Q: What surface of the target does the binder cover?

A: The binder, a nanobody, covers a patch of helices and loops on an HNH nuclease domain-containing protein from Myroides, where hydrophobic and charged side chains lie close together. All structures and effects on binding here are computed estimates, presumably reasonable but not measured.

Q: The target sequence is: MKYAKPKGIKPISDKRKTEIQQYTILRKEFLSDPKNQICPITKQPTTDVHHKKGRVGSLFLDTRYWLAVSREGHRIIEENPEWAKENGYSLNRLN

The starting binder, our first reference, is: QVQLVESGGGLVQAGGSLRLSCAASGYTSSIKAMGWYRQAPGKERELVAGILIAIPYPYYADSVKGRFTISRDNAKNTVYLQMNSLKPEDTAVYYCAADTDLNSNDLYWGQGTQVTVSS

Folding the sequences together gives this model.
Amino acid sequence: MKYAKPKGIKPISDKRKTEIQQYTILRKEFLSDPKNQICPITKQPTTDVHHKKGRVGSLFLDTRYWLAVSREGHRIIEENPEWAKENGYSLNRLN
Amino acid sequence: QVQLVESGGGLVQAGGSLRLSCAASGYTSSIKAMGWYRQAPGKERELVAGILIAIPYPYYADSVKGRFTISRDNAKNTVYLQMNSLKPEDTAVYYCAADTDLNSNDLYWGQGTQVTVSS
């Protein structure tokens, strides 16, 4: 039985559970890297990972498109998408 | 290439206010952000507040949110830090900084202005 939970609730797939576990490990390693200690925008200590190409499919774990940011830096990127694109903090997925 | 001059520091009682100014000169068209950092004796220099220039978007350290306000005038070469509800913990040298490359940690610095908050 792939769907053992009550009607109307879909369980997290085994693939998604594995992705979450891998993300947790990679995030800890990424934010521990000396190169990823200071947010490029606010110059505060980093606490967050921003996905420059988004989180869909294989991009979720593709650390080539991760950016270490402070909470404020992440908010700036999310609230100002055109500015973020102009400065290379957000990228087109196919470009 | 960028010079920064701070003013407005001084001695103030706890609960009081000060306004810091920073005037930028030189190659100011390259500036993408300006802000204030502070350094207390025996501590590392830390962000206080900054503002993005192209999209005038202020940001703050958690310790000063709601008490300090960064702004700039219409000339875009001067930023201000309005510091209200000052606490002894705010005592530090305050440095103006300018960022010409948001992908680099290199900043232009002013010489600093002393702020002392007495209890």

Binder L52, in CDR2, rests against target I76 and W83. If L52Q were built, would it bind better than the reference?

A: Probably not; it is predicted to fall far short. No reliable pose emerges, plausibly because a polar amide suits this hydrophobic patch poorly.

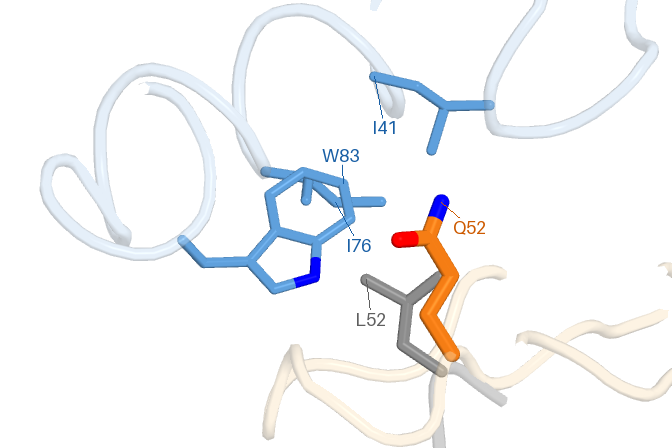
L52Q laid onto the earlier pose near target I41, I76 and W83, with the old side chain gray, the new one orange and target residues blue. Dashes in these pictures mark polar contacts in a single prediction; the text follows the consensus of the predictions, so the two can differ.

Q: Binder I55, also in CDR2, touches target N80 and W83. What does I55M do to affinity?

A: It reduces predicted affinity. Methionine keeps both partners, but binder Y57 stops packing against target R75. A flexible chain may fit less snugly than branched isoleucine.

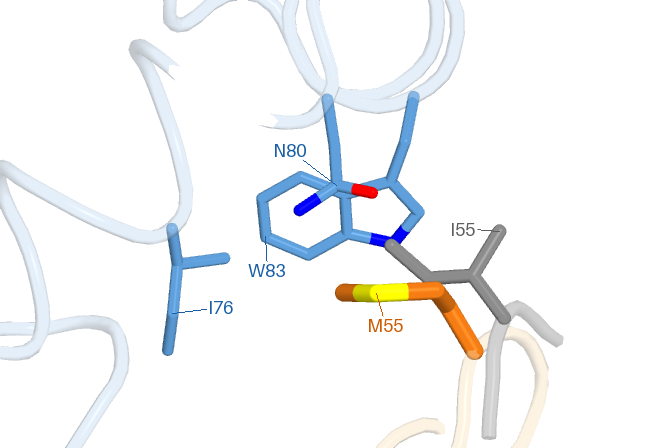
I55M with target I76, N80 and W83.

Q: Back at the leucine against target I76 and W83, does L52E disrupt association?

A: Yes, severely in the prediction, which finds no dependable pose. Burying a charge against hydrophobic side chains is probably costly.

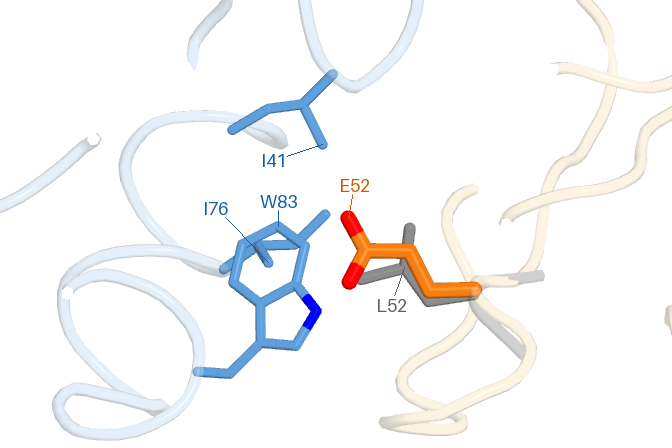
L52E laid onto the earlier pose near target I41, I76 and W83.

Q: Would I55T, replacing the isoleucine on target N80 and W83, beat the reference?

A: Probably not; expected binding is far weaker, and the pose is uncertain. Threonine keeps the branching but is smaller and polar, so hydrophobic bulk seems to matter too.

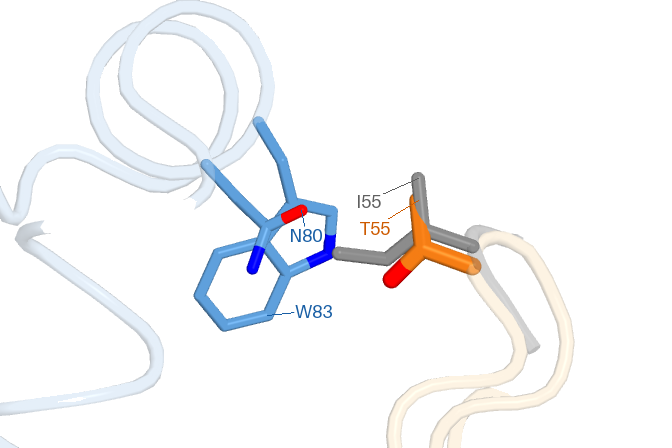
I55T laid onto the earlier pose near target N80 and W83.

Q: Binder D99, in CDR3, forms a salt bridge with target K43. How does D99W affect affinity?

A: Computed affinity is about the same, so the reference stays. Tryptophan packs against K43, and the binder gains hydrogen bonds to target Q44 and Y89 while losing some packing on I38, R75 and I76. These changes may cancel.

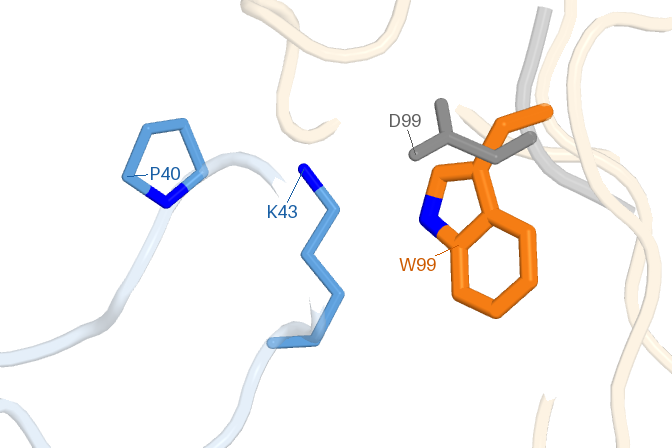
D99W with target P40 and K43.

Q: Binder L52 touches target I76 and W83, while N105 and L107 in CDR3 touch target I38 and K43, respectively. Do L52P, N105F and L107N together disrupt association?

A: Yes, modelled association suffers badly, with no trustworthy pose. Losing L52 is a plausible cause, but the edits cannot be separated.

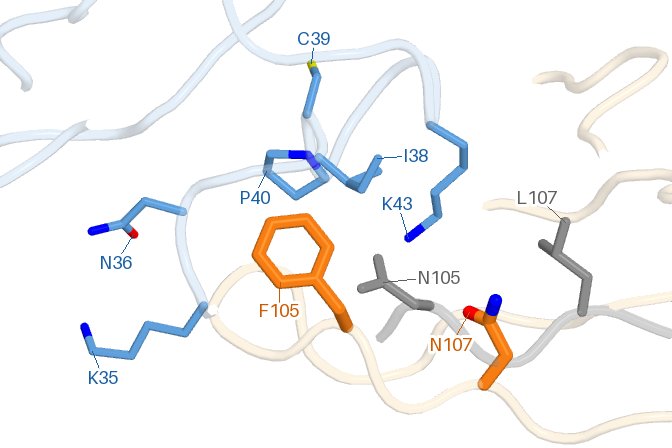
N105F and L107N with nearby target residues, including I38, P40 and K43.

Q: Binder P58, in CDR2, only grazes target R75. Would P58A outdo the reference?

A: Probably not; they are predicted to be even. Alanine brushes target E72, and binder Y57 loses its hydrogen bond and packing with target R75. The proline ring appears dispensable.

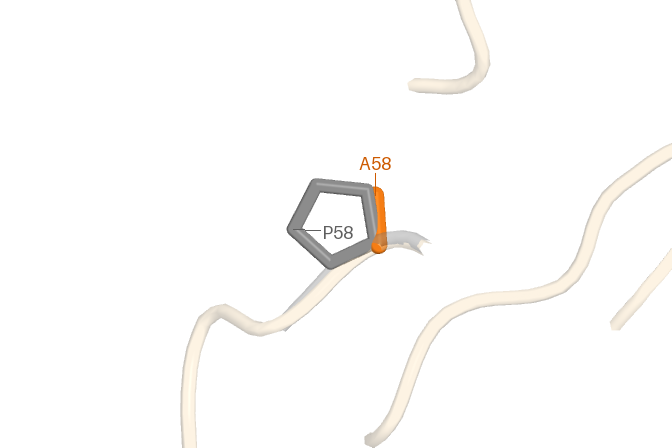
P58A, with no target residue close enough to draw.

Q: Binder L52 lies on target I76 and W83, while binder D99 and the backbone of S104 hold target K43. What do L52G, D99T and S104T together do to affinity?

A: They sharply reduce predicted affinity and leave the pose unresolved. Two anchoring points may weaken at once, though no single edit can be blamed.

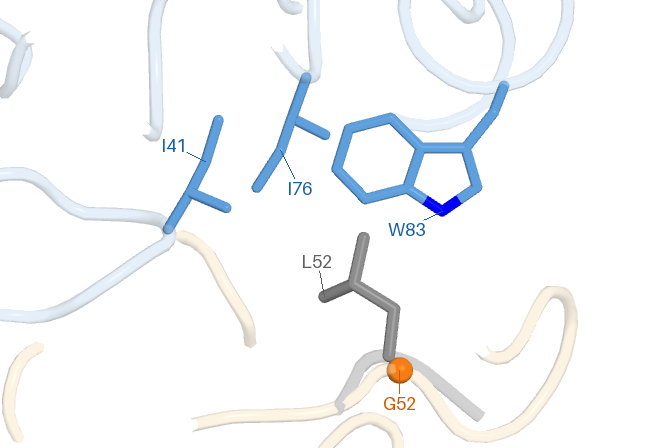
L52G laid onto the earlier pose near target I41, I76 and W83.

Q: Binder L107 leans on target K43. Does L107K disrupt association?

A: No, association is predicted to improve, and this design becomes the reference. The new lysine sits near K43, a like charge, which does not explain the gain. Shifts elsewhere might: binder L47, L52 and Y57 gain packing on target K43, I41 and E72, respectively, although Y57 loses contacts with target R75, E79 and N80.

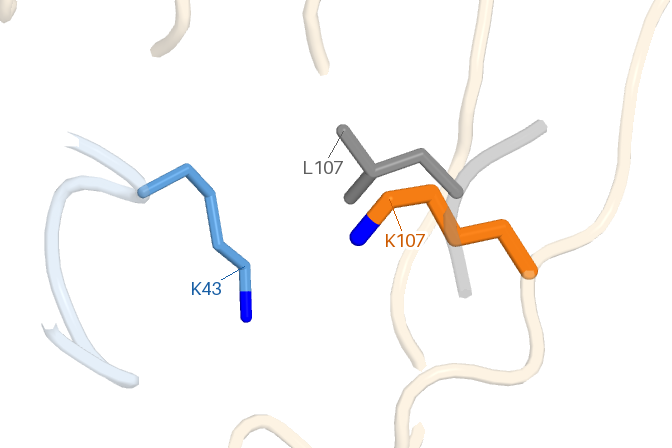
L107K with target K43.

Q: Binder L102, in CDR3, touches target W83, and its backbone hydrogen-bonds to target K43. Would adding L102G beat the new reference?

A: Probably not; computed binding is far weaker. Glycine only skims target Y89, and binder N103 loses its hold on that tyrosine, though binder K65 gains a salt bridge to target E72. The leucine probably both covers W83 and steadies the loop.

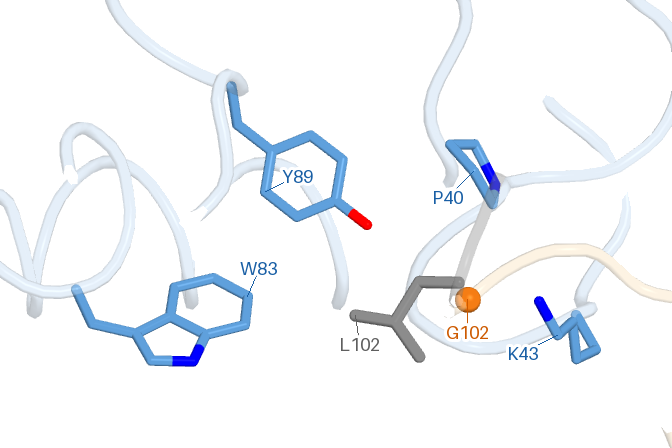
L102G with target P40, K43, W83 and Y89.

Q: Binder Y57, in CDR2, now lies against target E72 and I76. What does Y57R do to affinity?

A: It leaves expected affinity about level. Arginine still touches I76 and forms salt bridges with target E72 and E79, but repulsion from nearby target R75 may offset them.

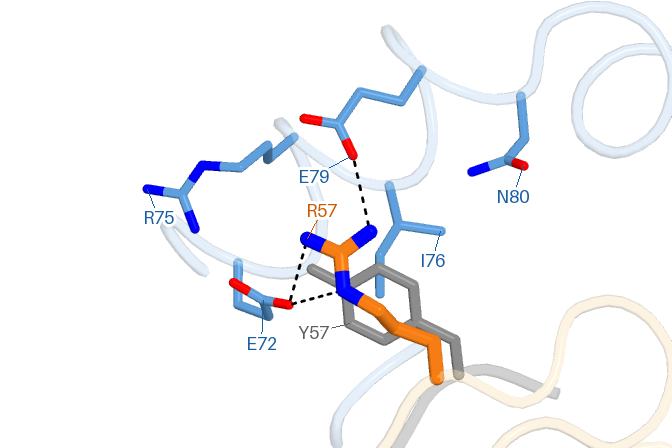
Y57R with target E72, R75, I76, E79 and N80.

Q: Binder P56, in CDR2, has no consistent contact with the target. Does P56S disturb association?

A: No, modelled association improves, and the reference now carries P56S with L107K. Serine makes no lasting contact either, so contacts do not explain this. A freer backbone might let the loop settle better.

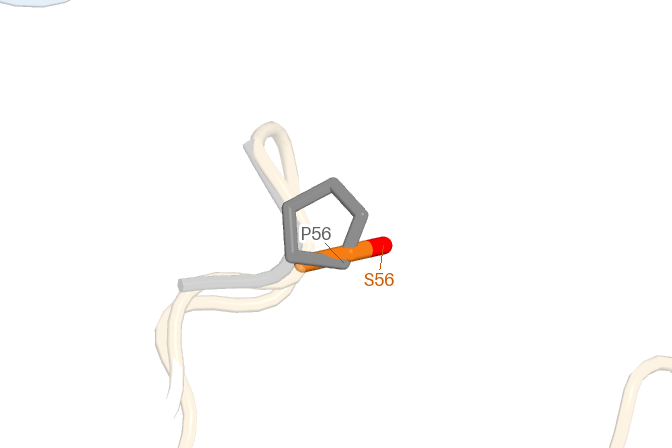
P56S, with no target residue close enough to draw.

Q: Binder L52 now touches target I41, I76 and W83. Would L52G alone beat this reference?

A: Probably not; it is predicted to fall short. Glycine keeps no stable contact, while binder Y57 leaves target E72 for I41 and W83. The tyrosine may partly cover the vacated patch.

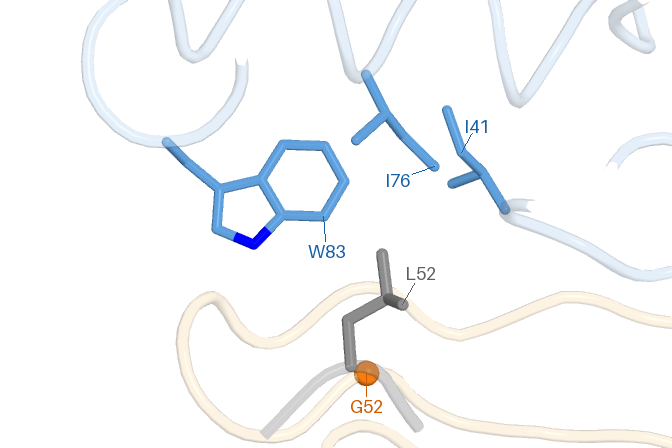
L52G with target I41, I76 and W83.

Q: Binder Y57 hydrogen-bonds to target E72 and packs against it and I76. Binder A33 in CDR1 and D101 in CDR3 make no regular contact. What do A33S, Y57W and D101N together do to affinity?

A: They raise predicted affinity, and all three enter the reference. Tryptophan keeps the hydrogen bond and spreads over target R75, I76 and E79, while binder S33 and N101 still lack steady contacts. The larger ring may help, but its contribution is not isolated.

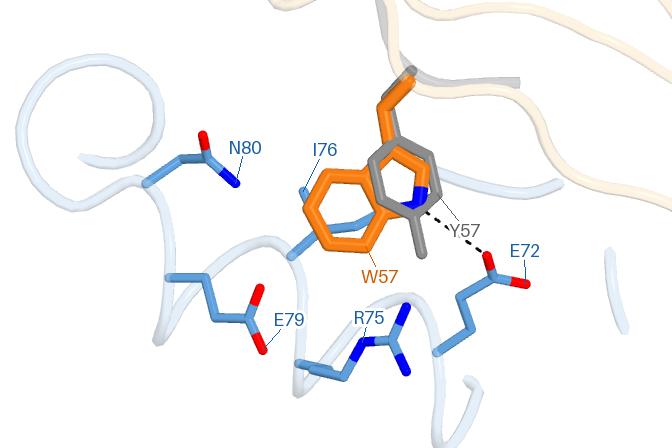
Y57W with target E72, R75, I76, E79 and N80.

Q: Binder A54, in CDR2, just brushes target W83. Does A54L disrupt association?

A: No, computed association is essentially unaffected, and alanine stays. Leucine does pack against W83, but that ring may already be covered well enough.

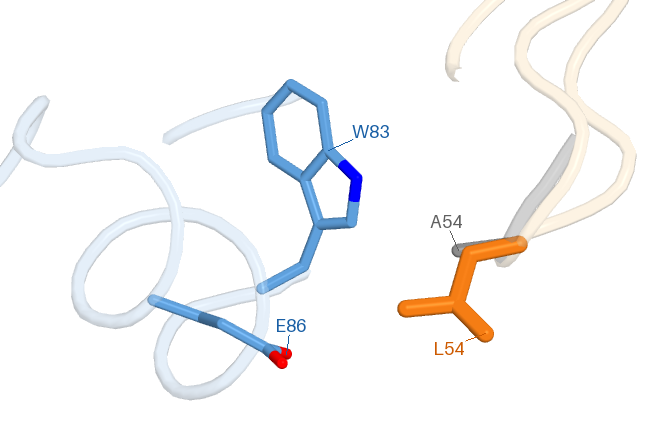
A54L with target W83 and E86.

Q: Binder P58 now lightly touches target E72. If built, would P58Y beat the reference?

A: Probably not; predicted binding is far weaker. Tyrosine finds no steady partner, binder L52 loses target I41 and I76, and binder W57 trades packing on target R75 for T42 and E72. Since alanine is tolerated in an earlier design, the added bulk probably displaces the loop.

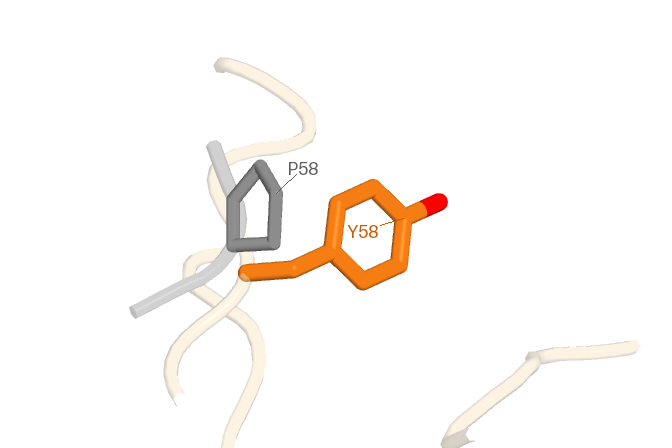
P58Y, with no target residue close enough to draw.

Q: Which design comes out best overall?

A: The one carrying A33S, P56S, Y57W, D101N and L107K. It is predicted to bind far better than the start, with a confidently modelled interface.

Its sequence is: QVQLVESGGGLVQAGGSLRLSCAASGYTSSIKSMGWYRQAPGKERELVAGILIAISWPYYADSVKGRFTISRDNAKNTVYLQMNSLKPEDTAVYYCAADTNLNSNDKYWGQGTQVTVSS

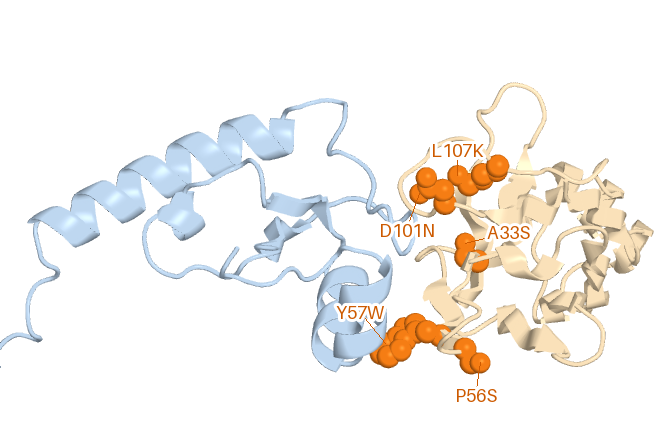
The whole final complex, with the target pale blue, the binder pale orange and side chains that differ from the start as orange spheres.

Q: What does this target want from a binder?

A: The predictions favor hydrophobic cover for target I41, I76 and W83, supplied by leucine at binder positions 52 and 102 and isoleucine at 55. Binder position 57 suits a large side chain that lies on target I76 and offers a polar group to E72, as tryptophan does in the best design.

Target K43 is held by binder L47, D99 and the L102 backbone, although tryptophan packing can stand in for the D99 salt bridge. Binder Y59, Y60 and N103 add contacts with target T42, Q44 and Y89, respectively. Serine at binder position 56 and lysine at 107 are also favored, for reasons their own contacts do not reveal.

In the binder, the predictions argue against polar or charged residues at 52, glycine at 52 or 102, methionine or threonine at 55, and a bulky ring at 58.